Target sequence: MTLDDLIAFGANVDEGLSRCMNNETFYLRLVESLKGEKGFESLQTAIAAGDLDAAFEAAHALKGVLGNLSITPLYEPVSEITELLRVKQDANYPALVDAIMLKWNEFLAL

Starting binder sequence: MTIEELEARIAQLEETIEILKQLLEYLKRQPGDEDLIREAEEALEKTKRKLDEAIEELREARRAQ

Predicted structure:
Amino acid sequence: MTLDDLIAFGANVDEGLSRCMNNETFYLRLVESLKGEKGFESLQTAIAAGDLDAAFEAAHALKGVLGNLSITPLYEPVSEITELLRVKQDANYPALVDAIMLKWNEFLAL
Amino acid sequence: MTIEELEARIAQLEETIEILKQLLEYLKRQPGDEDLIREAEEALEKTKRKLDEAIEELREARRAQ
Repeated sequence: MTLDDLIAFGANVDEGLSRCMNNETFYLRLVESLKGEKGFESLQTAIAAGDLDAAFEAAHALKGVLGNLSITPLYEPVSEITELLRVKQDANYPALVDAIMLKWNEFLAL
Repeated sequence: MTIEELEARIAQLEETIEILKQLLEYLKRQPGDEDLIREAEEALEKTKRKLDEAIEELREARRAQ
């Protein structure tokens, strides 16, 4: 993927680069390594099974790495579902996860 | 650099160090790109050195005030 791909996707590239000493190649390799992340599949599986505890653990771990890499379009909805899951608030979790998986599939295609 | 600018730089460097530590731990939990892990370790050490330098500059600036 390129830096322009991440900008078009909506990542906060200025923030991400500043955290990587403005080393563009290093930042892009870190973000590329995110494509191996299995937590999105884990979150989807947990929600389909109605296992809200497993869903929280998956979402919380994803929130951490997405925040550290400044992947805003994934960070925001994952952060939202994490807080809903933290307190087990009544919500349409399948719809929230479907929206997350759509953005995840867009990211995977970069 | 002013004292305020040095204080802001120090805060930014401390945040960057914490983020790099978390990213390094994340990379180590993945089946791994050892070169990327090494590069992250080097970035962390470089950032720590920059923090030490900024702290010393702040001490000198406060002494000159």

The target was a bacterial histidine-containing phosphotransfer (HPt) domain, and the binder a 65-residue minibinder with two helices joined by a loop. The site was mostly helical, with the target's Met21, Phe26, Leu30, Val65 and Leu69 offering nonpolar surface, and Arg19, Arg29, Glu37 and Asn68 offering charged or polar groups. The binder's first helix ran past target Arg19, Asn68 and Val65, while its second lay against Arg29, Phe26 and Met21.

All structures and outcomes here were computed predictions, with nothing measured at the bench. Each mutant was built on the working design, the best so far, and compared with it. Mutations always refer to the binder.

## Mutant 1: D35E

The binder bearing D35E was predicted to stick to the target about as well as the starting design. Asp35, in the second helix, only grazed the target's Arg29, and the longer glutamate did likewise. Binder Thr47 lost contact with target Met21 at no evident cost. The starting design was retained.

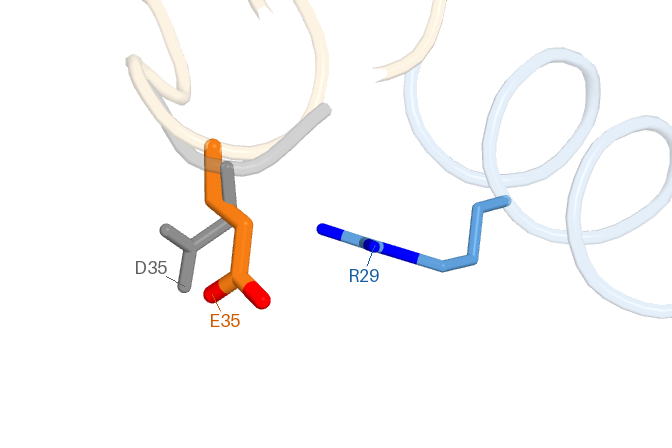
D35E beside target Arg29, with the old side chain in gray, the new one in orange and the target in blue. Throughout, dashed lines are the polar contacts of just the one model drawn; the text goes by what most predictions agree on, which may be fewer bonds.

## Mutant 2: T16I+K46A

The model suggested that T16I+K46A raised affinity. In the first helix, Ile16 lay against the target's Arg19 as threonine had, and its greater nonpolar surface may have better suited arginine's hydrocarbon stem. In the second, Ala46 kept lysine's contact with target Met21, although binder Thr47 lost its own. Neither mutation was tested alone, and both entered the working design.

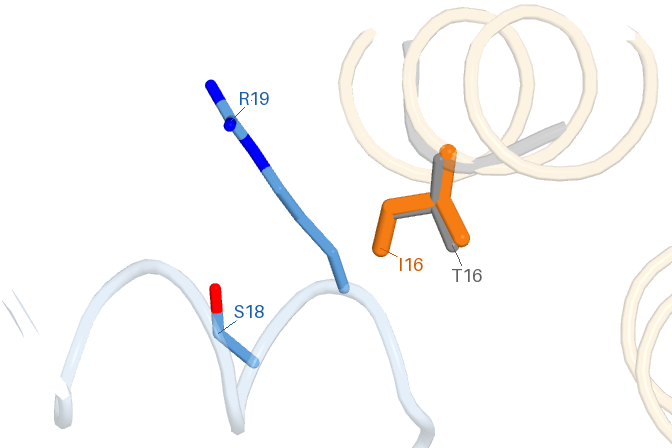
T16I with target Ser18 and Arg19.

## Mutant 3: D33P

In the predictions, D33P appeared to be neutral for binding. The binder's loop residue Asp33 had formed a salt bridge with target Arg29, which proline hardly reached. Binder Asp35 took over the pairing, which may have offset the loss. The mutation was not kept.

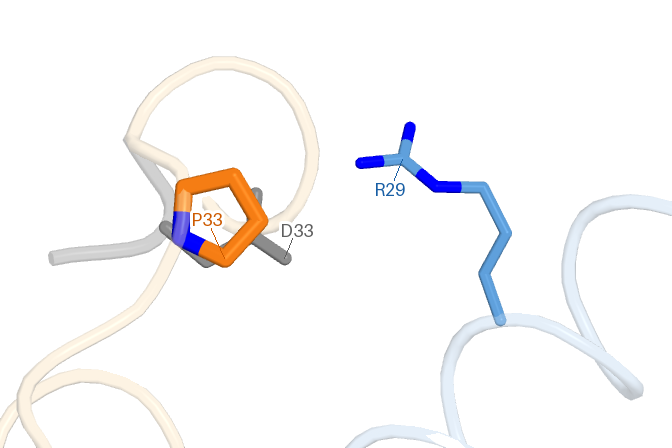
D33P next to target Arg29.

## Mutant 4: L20M+L23R+L27P+E39D

The binder bearing L20M+L23R+L27P+E39D was predicted to stick far worse than the working design, and could not be placed reliably on the target. Binder Leu23 had rested on target Asn68 and Leu69, Leu27 on Leu30, and Glu39 on Phe26 while pairing with Arg29; Leu20 had been peripheral. A charge at a nonpolar contact and a proline within the first helix were plausible causes, though neither was isolated. All were discarded.

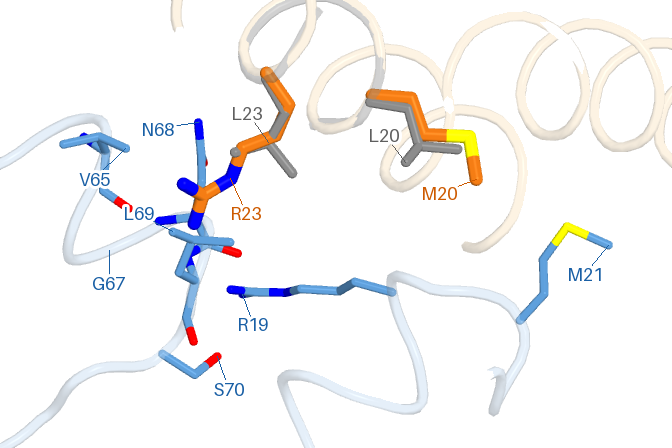
L23R and L20M, overlaid on the earlier pose, with target residues including Arg19, Met21, Asn68 and Leu69.

## Mutant 5: E15Q

The model suggested that E15Q left affinity roughly where it was. Both glutamate and glutamine at this first-helix position only brushed the target's Arg19, so the negative charge had probably contributed little. The working design stayed the same.

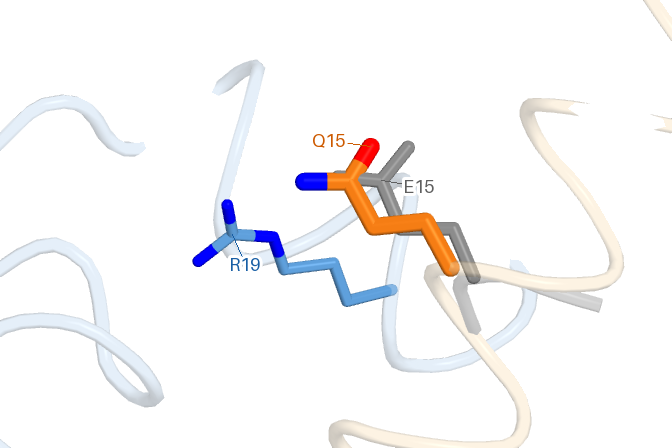
E15Q near target Arg19.

## Mutant 6: I16L+L20K+Y26Q+E39H

Computationally, I16L+L20K+Y26Q+E39H appeared to compromise binding severely, leaving no trustworthy docked structure. Binder Tyr26 had covered target Val65 and hydrogen-bonded to Glu37, and glutamine offered no ring to replace it. The mutant also reshaped the contact with target Arg19, put a charge at position 20 and removed an acidic partner of target Arg29. The effects could not be separated, and none of the mutations was kept.

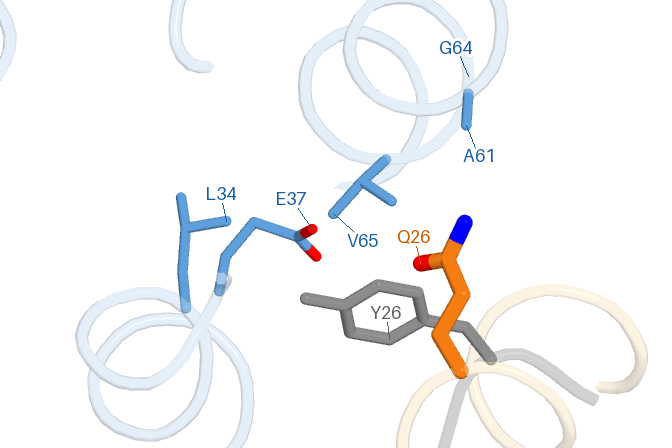
Y26Q with target residues including Leu34, Glu37 and Val65.

## Mutant 7: I19L+L27R

The binder bearing I19L+L27R was expected to stick far worse than the working design, and its position on the target was again uncertain. In the first helix, Ile19 had sat against target Arg19 and Asn68, and Leu27 against Leu30. Placing charged arginine opposite a leucine was the more drastic change, but the isoleucine's branching may also have mattered. The pair was dropped.

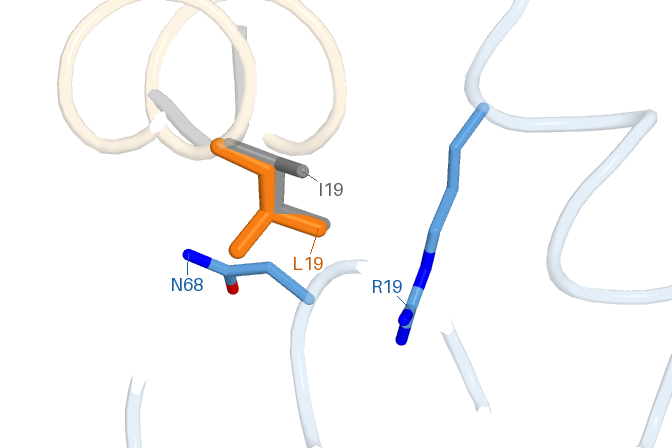
I19L, overlaid on the earlier pose, with target Arg19 and Asn68.

## Mutant 8: Y26W

The model suggested that Y26W left affinity higher than before. Tyr26, late in the first helix, had touched target Val65 and Glu37. Tryptophan kept the hydrogen bond to Glu37 and the contact with Val65, and also reached target Ser33, Leu34 and Leu69. Its larger ring system probably filled this largely nonpolar patch better while still supplying a hydrogen-bond donor. This became the working design.

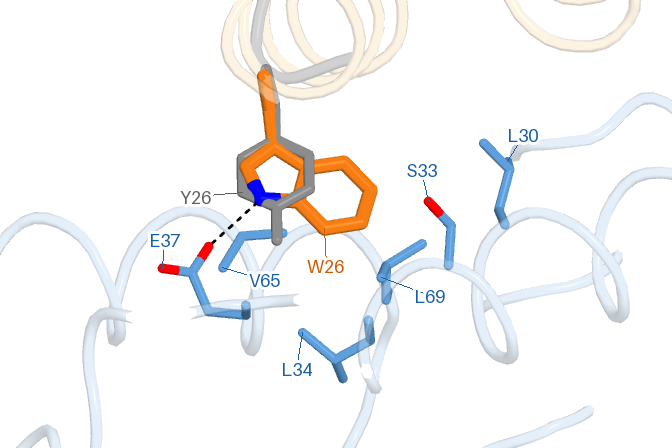
Y26W among target Leu30, Ser33, Leu34, Glu37, Val65 and Leu69.

## Mutant 9: A40F

In the predictions, A40F appeared to weaken binding greatly. Ala40, in the second helix, had sat against target Phe26. Phenylalanine touched Leu30 as well, but binder Leu36 lost target Leu30 and binder Trp26 lost Leu69. The ring seemed to have wedged into a tight space and disturbed the packing elsewhere. Alanine was retained.

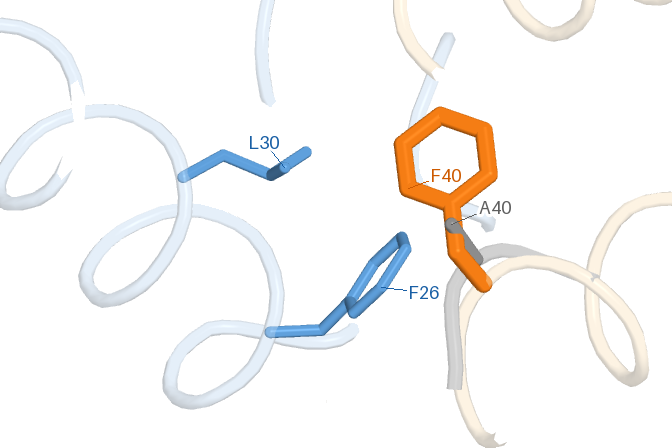
A40F against target Phe26 and Leu30.

## Mutant 10: I19L+A43H

The binder bearing I19L+A43H was predicted to stick worse than the working design. Leu19 kept isoleucine's contact with target Arg19 but lost Asn68. His43 stayed on target Phe26, like alanine, and added a hydrogen bond to Asn23, while binder Ile16 reached Met21. These gains apparently did not repay the lost contact or the cost of fitting a bulky polar ring. Neither mutation was kept.

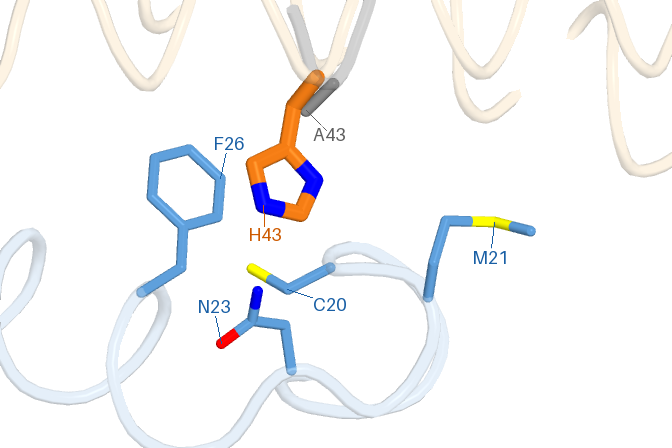
A43H with target Cys20, Met21, Asn23 and Phe26.

## Mutant 11: I16E+A40Y

The model suggested that I16E+A40Y left affinity much lower. Glu16 held no stable contact where isoleucine had lain on target Arg19. Tyr40 met target Leu30 instead of Phe26, while binder Leu36 lost Leu30 and Ala43 lost Phe26. This resembled the crowding inferred for A40F, although the glutamate could have contributed. Both were discarded.

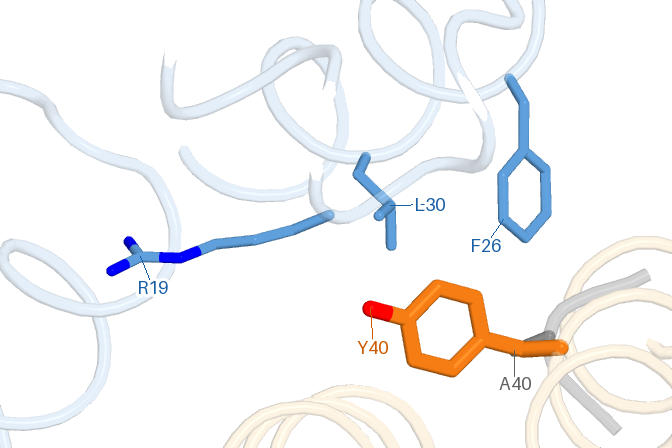
A40Y with target Arg19, Phe26 and Leu30.

## Mutant 12: L27F+L36M

Computationally, L27F+L36M appeared to compromise binding badly. Phe27 touched target Ser33 instead of Leu30, and the neighboring binder Trp26 lost target Leu69. Met36, in the second helix, kept leucine's contacts with target Phe26, Arg29 and Leu30. The contacts therefore pointed toward a poor fit at position 27, without ruling out methionine. Both leucines stayed.

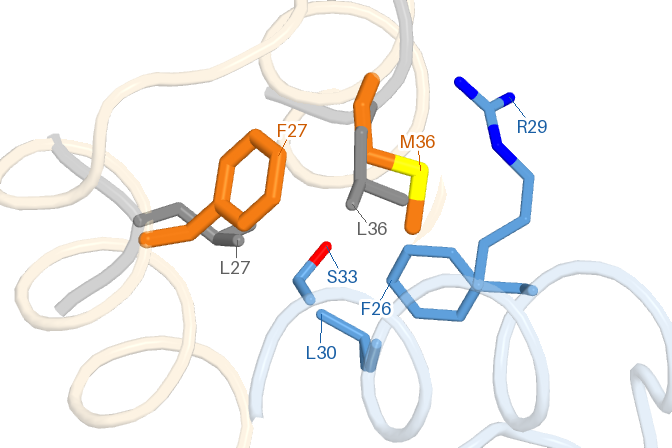
L36M and L27F with target Phe26, Arg29, Leu30 and Ser33.

## Mutant 13: I16E

The binder bearing I16E alone was predicted to stick worse than the working design. Despite its complementary charge, glutamate formed no salt bridge with target Arg19 and only skimmed it and Ser18. Isoleucine's nonpolar packing seemed more useful here, and it was retained. The milder loss than with I16E+A40Y implied that tyrosine had added damage of its own.

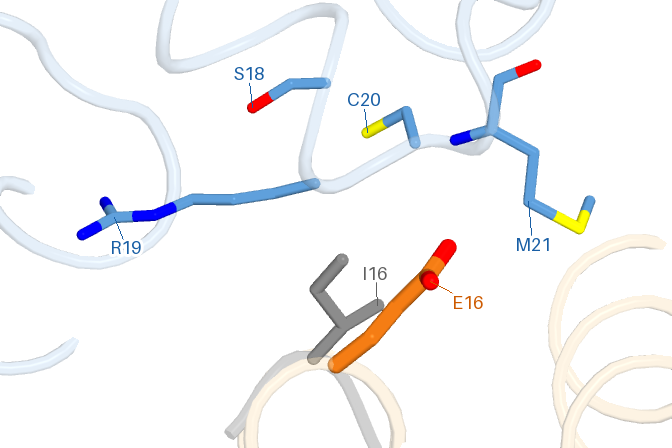
I16E beside target Ser18, Arg19, Cys20 and Met21.

## Mutant 14: Q12R+E39M+A43V+D52P

The model suggested that Q12R+E39M+A43V+D52P raised affinity. Binder Gln12 had made no lasting contact, whereas Arg12 formed a salt bridge with target Glu15 and a hydrogen bond to Ser18, despite lying near the like-charged Arg19. Met39 gave up glutamate's salt bridge to target Arg29 but stayed on Phe26, as did Val43, plausibly giving that ring a more nonpolar cover. Binder Ile16 and Thr47 also gained contact with target Met21, and Leu20 with Phe26.

Position 52 lay away from the target before and after, and proline usually strains a helix, so the contacts gave no reason to credit it. All four mutations were carried forward, their individual effects unknown.

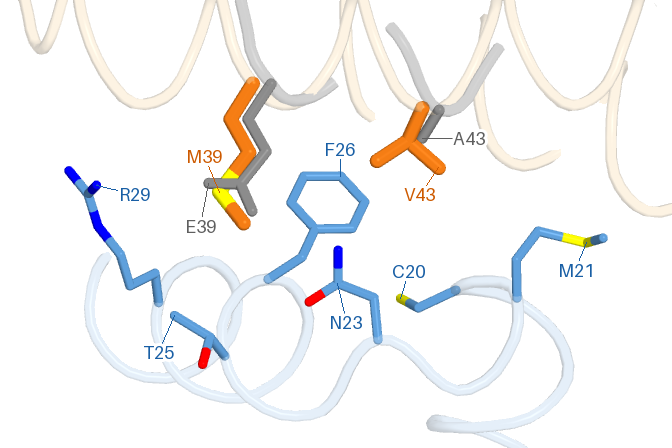
E39M and A43V with target residues including Met21, Phe26 and Arg29.

## Mutant 15: R12Y+I16F+D33S+A40L

In the predictions, R12Y+I16F+D33S+A40L appeared to weaken binding sharply. Tyr12 lost arginine's bonds to target Glu15 and Ser18. Phe16 kept target Arg19 but lost Met21, as did binder Thr47 and Lys50. Binder Asp35 again took over the salt bridge to target Arg29 from position 33. Leu40 still touched target Phe26, but binder Leu20 no longer did, consistent with crowding. No single cause was established, and the set was dropped.

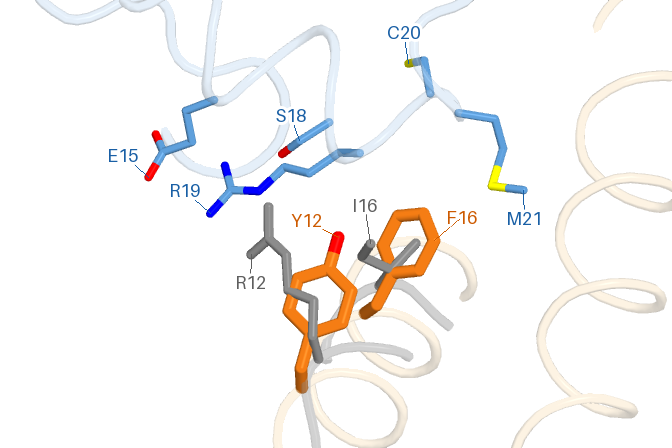
I16F and R12Y with target residues including Glu15, Ser18, Arg19 and Met21.

## Mutant 16: L20F+D33H+D35A+L36W

The binder bearing L20F+D33H+D35A+L36W was expected to stick far worse than the working design. Phe20 added target Cys20 to its contact with Phe26, and Trp36 added a hydrogen bond to target Ser33 to leucine's contacts. However, binder Met39 lost Phe26, and removing both aspartates left target Arg29 without a salt bridge. Crowding, lost charge pairing or both may have been responsible. None of the mutations was kept.

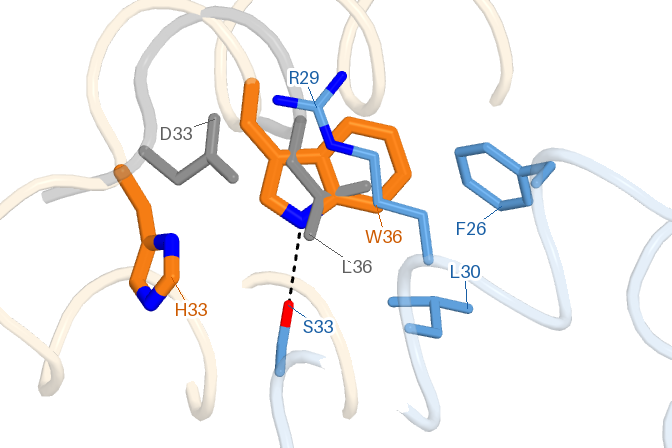
L36W and D33H with target Phe26, Arg29, Leu30 and Ser33.

## Mutant 17: A46Q

The model suggested that A46Q left affinity essentially unchanged. By this stage Ala46, in the second helix, no longer touched the target consistently, and glutamine did not either, which probably explained the tolerance. Alanine stayed.

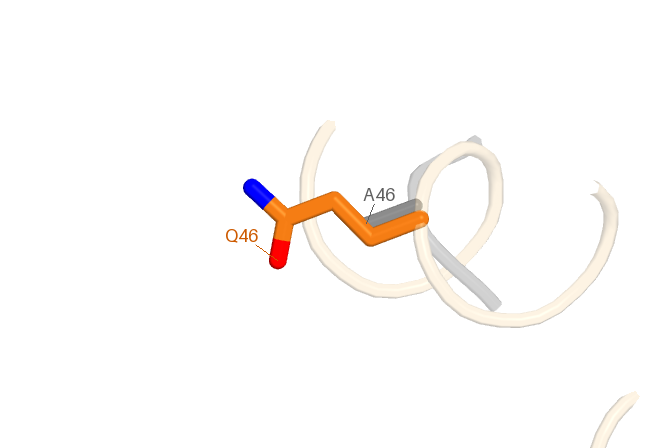
A46Q, with no target residue close enough to be drawn.

## Mutant 18: K50R

Computationally, K50R appeared to be neutral for binding. Lysine and arginine at this second-helix position both rested on target Met21, presumably through their similar hydrocarbon stems. The working design kept lysine.

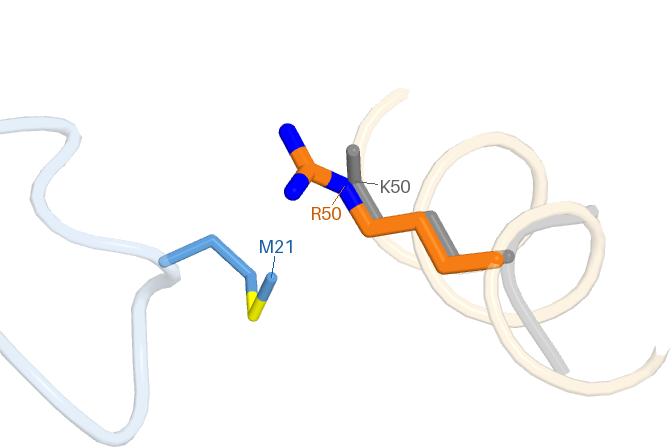
K50R against target Met21.

## The final design

The best design was mutant 14, which differed from the start by Q12R+T16I+Y26W+E39M+A43V+K46A+D52P. It was predicted to bind far better than the starting design, with a confidently modelled interface.

Final binder sequence: MTIEELEARIARLEEIIEILKQLLEWLKRQPGDEDLIRMAEEVLEATKRKLPEAIEELREARRAQ

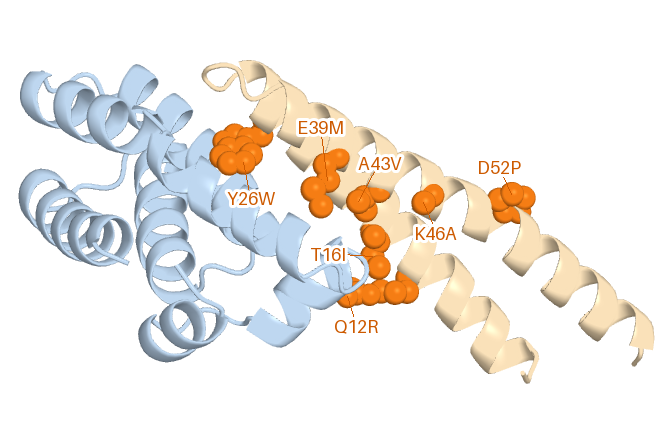
The final complex, with the target in pale blue, the binder in pale orange and the side chains that differ from the start as orange spheres.

## What the predictions favored

On the binder's first helix, the predictions favored tryptophan at 26, covering target Leu34, Val65 and Leu69 while hydrogen-bonding to Glu37. This was the only improvement traced to a single mutation. Isoleucine at 16 was preferred to glutamate against target Arg19. Ile19, Leu23 and Leu27 carried nonpolar contacts with target Arg19, Asn68, Leu69 and Leu30, and every mutant that replaced one fared worse, though always alongside other changes.

Around target Phe26, the favored surface was nonpolar and closely fitted, made of binder Leu20, Leu36, Met39, Val43 and, most clearly, a small Ala40. Binder Thr47 and Lys50 rested on target Met21. At the edges, the best design paired Arg12 with target Glu15 and Ser18, and hydrogen-bonded Gln22 to target Asn68 and Gln30 to the backbone of Ser33. An acidic partner for target Arg29 seemed worth keeping, whether at binder position 33 or 35. Positions 15, 35, 46 and 50 tolerated the single substitutions tried.

The predictions argued against bulk at position 40 and glutamate at 16 and, less directly, against charge or proline at 23 and 27 or an aromatic ring at 27. A larger side chain was favored where it extended the existing packing, and disfavored where its new contacts came at the expense of its neighbors'.